The target is cyclic pyranopterin monophosphate synthase.

Target sequence: MSDPQGDAPQLTHFVGGQPRMVDVSAKAPTTRTARAEAWVLLPPESRAALLAGQTPKGDPLSVARLAGLAGSKRTADLIFLCHPIPVTSAEVDVTLKDAGIHITALVKTTAPTGVEMEALTAVTVAALNVYDMLKATSKAIEVSGVRLLSKTGGKSGDYQAAERPPQP

Starting minibinder: SLLGGVYSEELEKLLDLAKKIDPEYHDLAMEVIKKNDPNSAKALFVLAQLLEDAGKTEEANRLREIAIRVAESFARKMAQ

Co-folded model of the target and the binder:
């Protein structure tokens, strides 16, 4: 009568089309990394304004770096199916290139789940901050190329994106 | 002067606390602050949230009060 009462409910996968609760004691944390990128494509007038320091809202590169890190830490607030993950390290690189601003984020944690969404959120939030700070220079600014570049530490194995041709 | 002229020993101690809690967050916020423009206030609000998430609610509130004064100082300078 009191048989299987010792098992906690768990949500693991869909079994027969139904979600199951996961036993919270079952999954050991591992070191997980994820790297993502995004581009903010800048028309020549926007790029020239940035190089000349004619950016009335301030320096978009330093703001984007900070905003990207903040975004990685707030991913669970924004992405419905993500739960809070302790981000132990996040490096947000924001660099001016010929085609515009290239953004990468490398996020690391020790957790039972990966940090792909944290990396993607970081670069997307950084890109939107660049856009917002430069939008007075042109309406043709474009956020583009948001993708995962790599991940490590998951049981399903590592991932590495195919190398993209250089931007023009 | 930095932070629209709003600087104090209390602010310095709050920034040091943020650095101890999360050096990367602190360092990126200081990159924004060193540009010495209105974005500095938002950078301080970001660090205040870091302090609150770490359970430092009183310190977070003091940093938010300072951030408001920084925003007001920059708004006054831009009106001149």
């Amino acid at each position: 009568m009191s048989d299987p009462q010792g098992d906690a409910p768990q949500l693991t996968h869909f079994v027969g089309g139904q979600p199951r609760m996961v036993d919270v004691s079952a999954k050991a944390p591992t070191t997980r990394t994820a790297r993502a990128e995004a581009w903010v494509l800048l028309p020549p007038e926007s790029r020239a304004a940035l190089l000349a320091g004619q950016t009335p809202k301030g320096d978009p590169l330093s703001v984007a770096r900070l905003a990207g890190l903040a975004g990685s830490k707030r991913t669970a607030d924004l992405i419905f199916l993500c739960h809070p993950i302790p981000v132990t390290s996040a490096e947000v690189d924001v660099t001016l290139k010929d085609a515009g601003i290239h953004i990468t984020a490398l996020v690391k944690t020790t957790a039972p789940t990966g940090v792909e969404m944290e990396a993607l959120t970081a670069v997307t939030v950084a890109a939107l901050n660049v856009y917002d700070m430069l939008k007075a220079t042109s309406k043709a600014i474009e956020v583009s190329g948001v993708r995962l570049l790599s991940k490590t530490g998951g049981k399903s194995g590592d991932y590495q994106a195919a190398e993209r041709p250089p931007q023009p | 002067s930095l932070l629209g002229g709003v600087y104090s020993e209390e602010l310095e101690k709050l920034l040091d606390l943020a650095k101890k809690i999360d050096p990367e967050y602190h360092d990126l916020a200081m990159e924004v602050i060193k540009k010495n423009d209105p974005n500095s206030a938002k950078a301080l609000f970001v660090l205040a949230q870091l302090l609150e998430d770490a359970g430092k609610t009183e310190e977070a509130n003091r940093l938010r009060e300072i951030a408001i004064r920084v925003a007001e100082s920059f708004a006054r300078k831009m009106a001149q």

Every structure and every verdict on binding here comes from computation, and none from experiment.

If the binder swaps E to K at position 31 and V to L at position 32, would you call the result stronger or weaker?

Prediction: Weaker, so the starting design remains the incumbent, the best so far. On its second helix, E31 forms a salt bridge with target R65, and V32 rests against target S62, V63 and L66. The variant cannot be placed reliably. Lysine may repel R65 and leucine may crowd its neighbours, but this trial cannot separate the two.

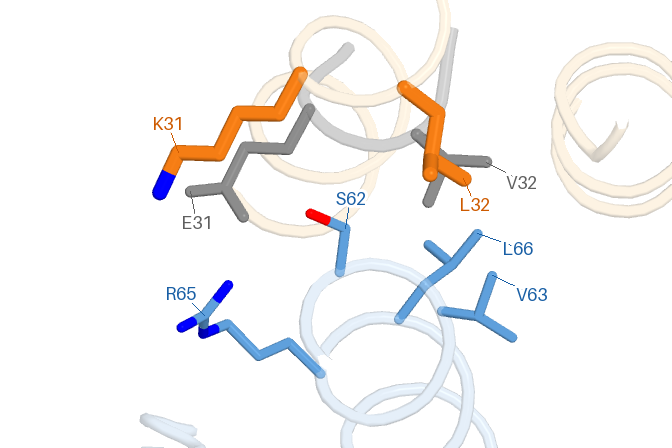
E to K at position 31 and V to L at position 32, with old side chains gray, new ones orange, and target S62, V63, R65 and L66 blue. Here and below, any dashes link polar atoms that lie close in one sampled model; the text counts only contacts that most of the models share.

Is it true that A to Y at position 29 and K to Y at position 35 would leave binding unaffected?

Prediction: No, binding would drop sharply. In the incumbent's second helix, A29 sits against target L66, while K35 lies along target D59 and pairs with its charge. No dependable complex emerges with the tyrosines, perhaps because one overfills a small space and the other gives up a salt bridge.

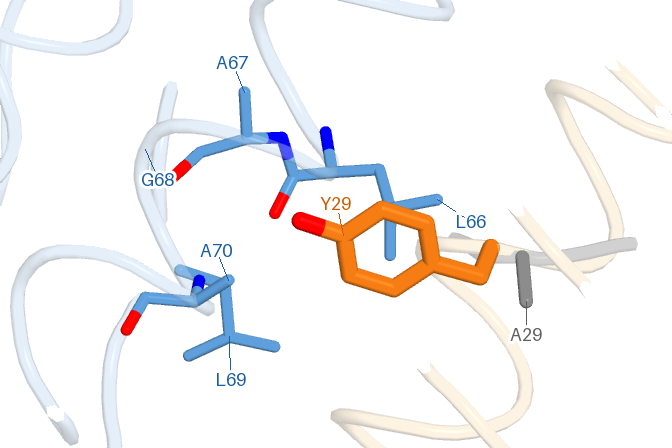
A to Y at position 29, overlaid on the earlier design's pose beside target L66, A67, G68, L69 and A70.

Is the version with only E to A at position 31 a better binder than the incumbent?

Prediction: No, it is poorer. Alanine cannot make the binder's salt bridge to target R65. The variant's placement is uncertain, but this lone swap suggests that the acidic side chain is useful in itself.

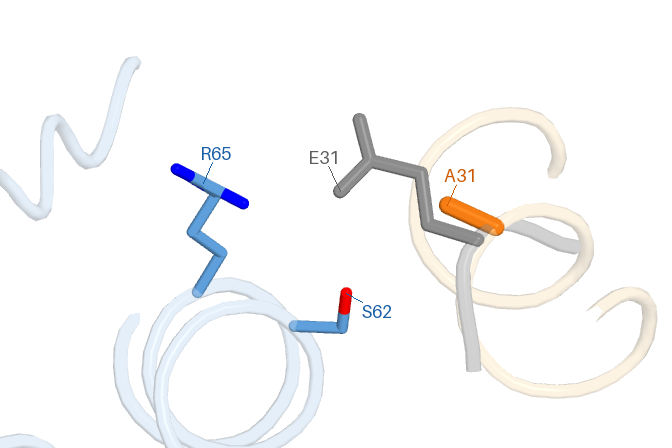
E to A at position 31, near target S62 and R65.

Does V to F at position 46 leave binding unchanged?

Prediction: No, binding goes up greatly, and this variant becomes the incumbent. On the binder's third helix, V46 reaches only target L66, whereas F46 spreads across L66, A67 and A70. The ring probably helps by covering more of this nonpolar face of the target helix. The gain comes even though binder E24 loses its hydrogen bond to target S89.

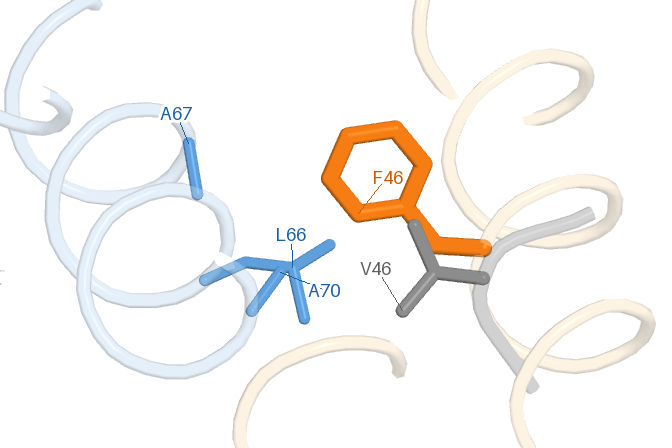
V to F at position 46, with target L66, A67 and A70.

With D to N at position 22 and E to L at position 24, would you expect a stronger or weaker binder?

Prediction: Much weaker. The incumbent's D22, in a loop, makes a salt bridge with target K73, while its E24, on the second helix, only grazes target L69, S89, A90 and E91. Both swaps remove a negative charge, and the model finds no convincing arrangement. Losing the partner for K73 is the likelier cause, though neither swap is isolated here.

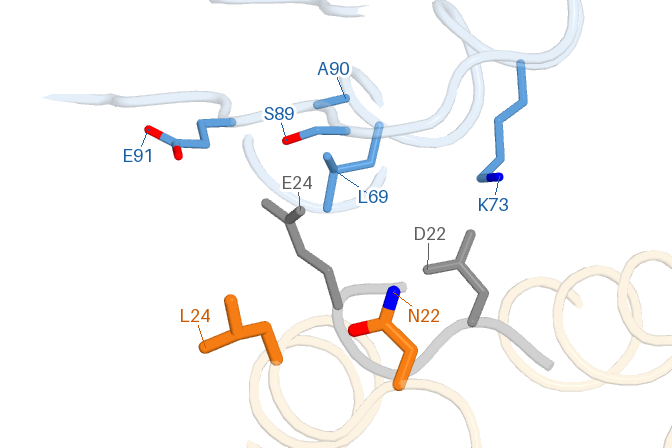
D to N at position 22 and E to L at position 24, with target L69, K73, S89, A90 and E91.

Is it true that A to L at position 29 and V to W at position 32 would make no difference to binding?

Prediction: No, binding would fall steeply. The incumbent's A29 and V32 both meet target L66, and V32 also meets S62 and V63. How the variant would sit is unclear. Both replacements are still hydrophobic, so excess bulk is a plausible explanation.

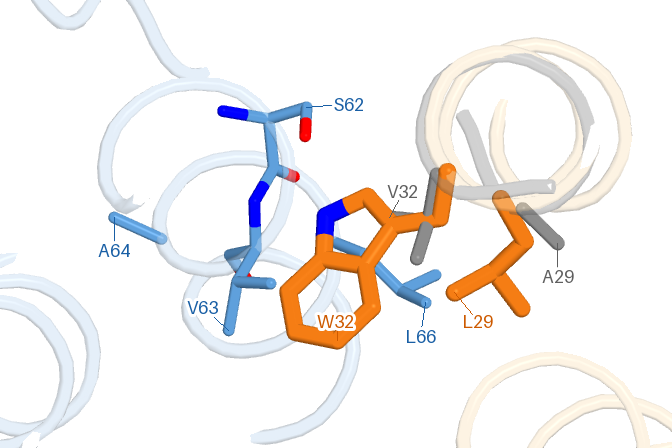
A to L at position 29 and V to W at position 32, overlaid on the earlier design's pose with target S62, V63, A64 and L66.

Can you judge whether E to D at position 24, with L to A at position 28, gives a better binder than the incumbent?

Prediction: Yes, it is better, and both swaps carry forward. Binder D24, like the glutamate before it, only skims the target. On the same helix, A28 keeps the leucine's contacts with target R65 and L66 but gives up L69. A smaller side chain may let the helix settle more comfortably, but the contacts do not explain the gain or show which swap supplies it.

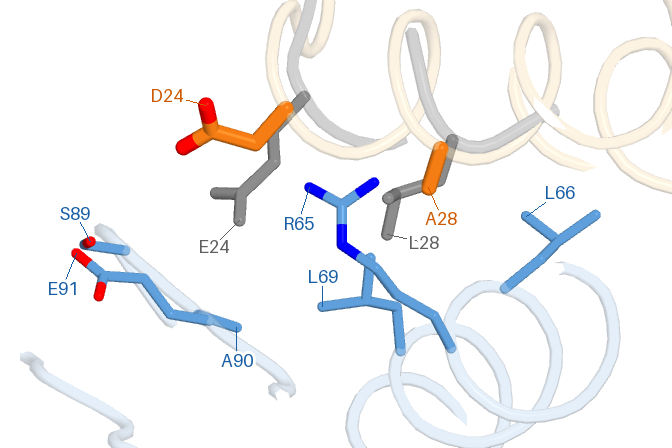
E to D at position 24 and L to A at position 28, with target R65, L66, L69, S89, A90 and E91.

Does A to F at position 43 leave binding as it is?

Prediction: No, binding goes far down. Binder A43, on the third helix, just brushes target L66, and the phenylalanine variant has no trustworthy placement. There may be no room for a ring here: a light contact need not mean an empty pocket.

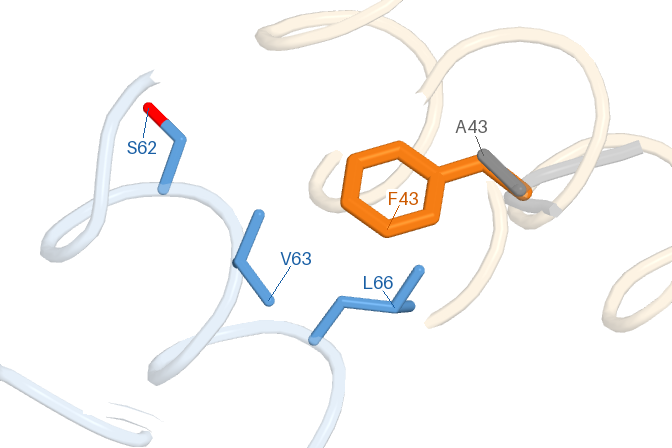
A to F at position 43, near target S62, V63 and L66.

If the swaps are D to E at position 22 and Q to E at position 49, is the binder stronger or weaker?

Prediction: Much weaker. Binder E22 keeps the salt bridge to target K73. On the third helix, Q49 leans on target R74, and E49 turns that contact into a salt bridge, but binder D53 loses its own bridge to R74. The exchange of partners may be unfavorable, or the longer side chain at position 22 may fit poorly.

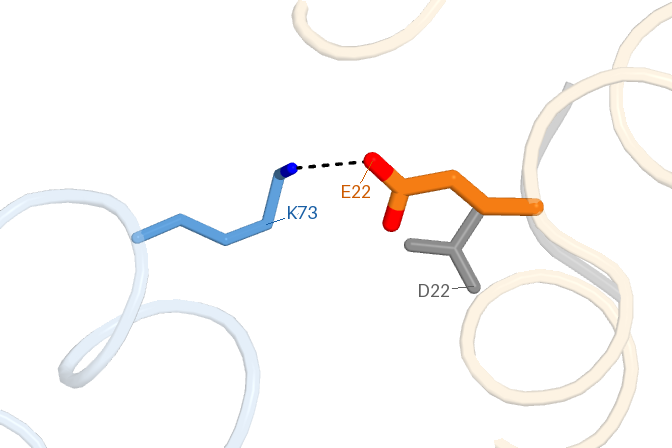
D to E at position 22, with target K73.

Is it true that D to N at position 22, on its own, would leave binding unaffected?

Prediction: No, binding would drop a great deal. Asparagine is about the size of aspartate but lacks the charge for a salt bridge with target K73, and the modelled complex becomes unreliable. This points to the charge as important, and could account for the earlier result when position 24 changes too.

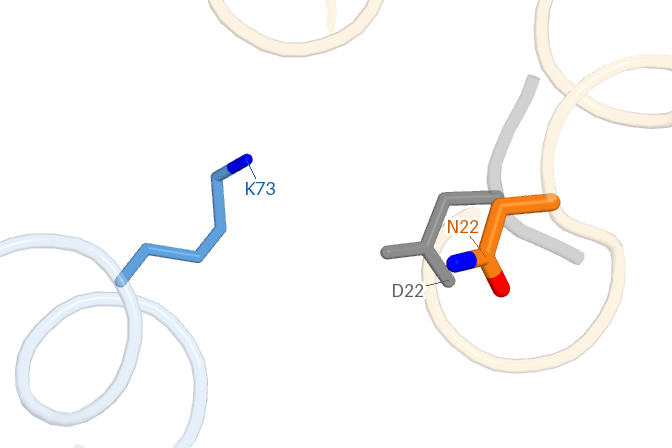
D to N at position 22, with target K73.

Is the version with D to E at position 24 and A to E at position 71 a better binder than the incumbent?

Prediction: Yes, it is better, and it takes over with both swaps. Binder D24 hardly reaches target L69 and A90, whereas E24 now forms a salt bridge with target R65. Glutamate makes no such bridge in the earlier incumbents with L28, so the smaller A28 may open the way. Position 71, on the binder's fourth helix, has no lasting target contact before or after. The new bridge is the likelier explanation, although the swaps are not tested apart.

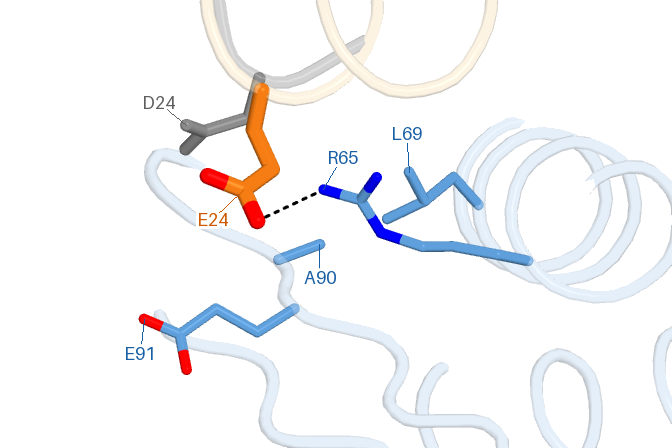
D to E at position 24, with target R65, L69, A90 and E91.

Does D to K at position 27 leave binding unchanged?

Prediction: Yes, essentially unchanged, and the incumbent stays. On the binder's second helix, D27 only grazes target R65, and K27 makes no steady contact. Binder A28 also stops resting against R65, at no evident cost. Position 27 seems peripheral enough to tolerate a charge reversal.

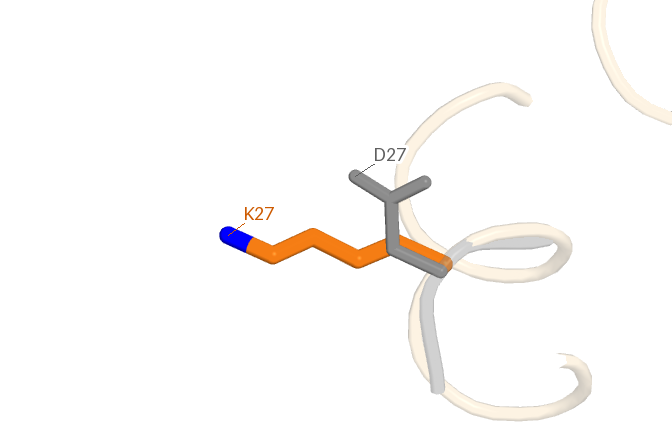
D to K at position 27, with no target residue close enough to draw.

Given E to D at position 31 and D to H at position 53, would you call the binder stronger or weaker?

Prediction: Far weaker. The incumbent's E31 and D53 form salt bridges with target R65 and R74, respectively, and the variant has no well-defined bound position. Aspartate may be too short to reach R65, and a mostly neutral histidine is a poor partner for R74. Either or both could matter.

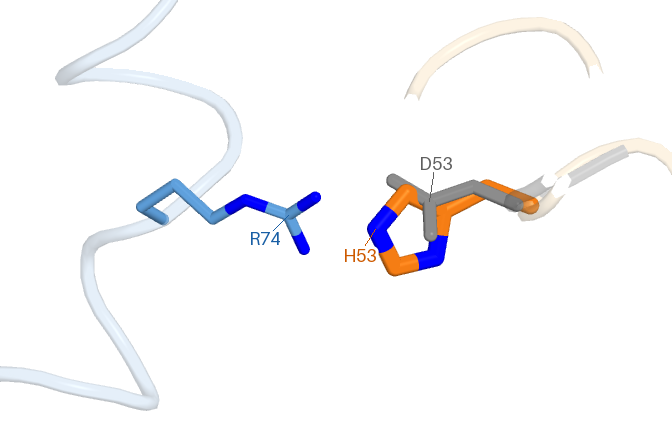
D to H at position 53, overlaid on the earlier design's pose beside target R74.

Is it true that Y to I at position 25 and L to F at position 51 would have no effect on binding?

Prediction: No, binding would fall sharply. On the binder's second helix, Y25 spans target L66, L69, A70 and K73, and I25 keeps all but L66. Target K73 gains packing from binder D22 and a salt bridge from binder E24, evidently without making up the difference. Position 51, on the third helix, has no steady target contact either way. The cost may come from uncovering L66, or from F51 disturbing the binder's own fold.

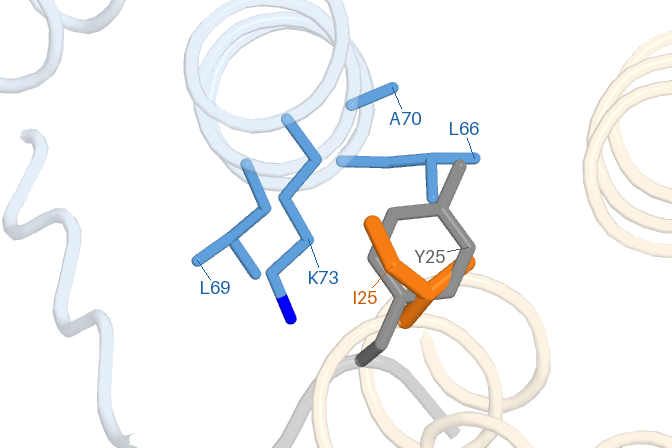
Y to I at position 25, with target L66, L69, A70 and K73.

Would K to E at position 34, with F to V at position 46, make a better binder than the incumbent?

Prediction: No, a poorer one. Neither side chain at position 34, on the binder's second helix, holds a contact with the target. V46 keeps target L66 but loses A70, and binder Q49 no longer rests on target R74. Losing the ring is the probable cause, in line with the earlier single swap at position 46.

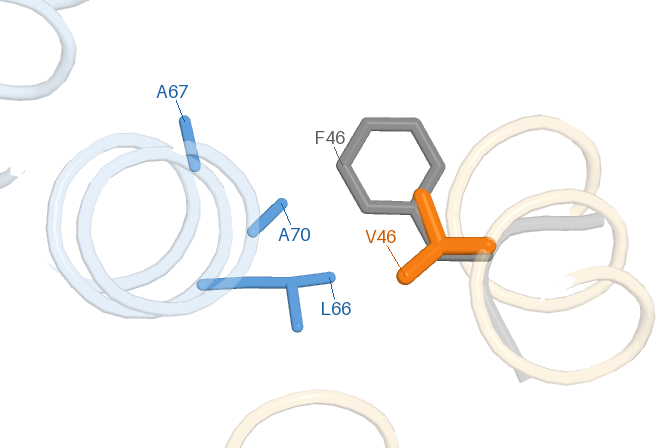
F to V at position 46, with target L66, A67 and A70.

The best design overall carries L to A at position 28, V to F at position 46 and A to E at position 71, with position 24 back at its original glutamate. It is predicted to bind far better than the start, and its interface is modelled with confidence.

Final sequence: SLLGGVYSEELEKLLDLAKKIDPEYHDAAMEVIKKNDPNSAKALFFLAQLLEDAGKTEEANRLREIAIRVEESFARKMAQ

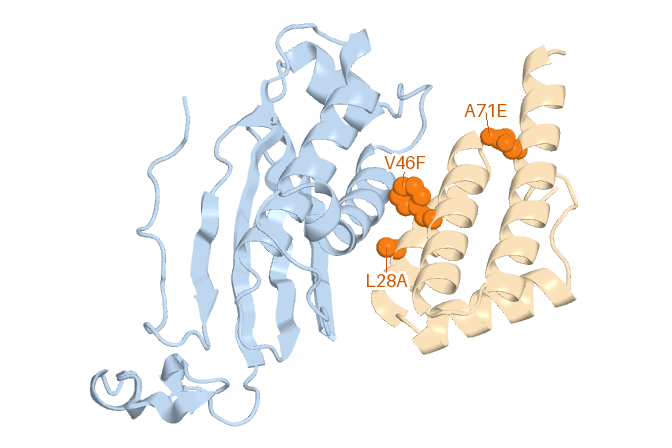
The whole final complex, with the target pale blue, the binder pale orange and the side chains that differ from the start as orange spheres.

The predictions favor a binder that covers the nonpolar patch around target L66 and A70 with carefully sized side chains. That means aromatic rings at binder positions 46 and, less certainly, 25, alongside compact A28, A29, V32 and A43. Around the patch, they favor acidic binder residues facing the target's basic ones: D22 for K73, E24 and E31 for R65, and D53 for R74, which binder Q49 also touches. Binder K35 pairs with target D59, and binder N39, never varied, hydrogen-bonds to the backbone of target K57.

The clearest things to avoid are removing the charge at binder position 22 or 31 and placing a large ring at 43. Paired swaps also caution against extra bulk at 29 and 32, and against changing the length of the acidic side chains at 22 and 31.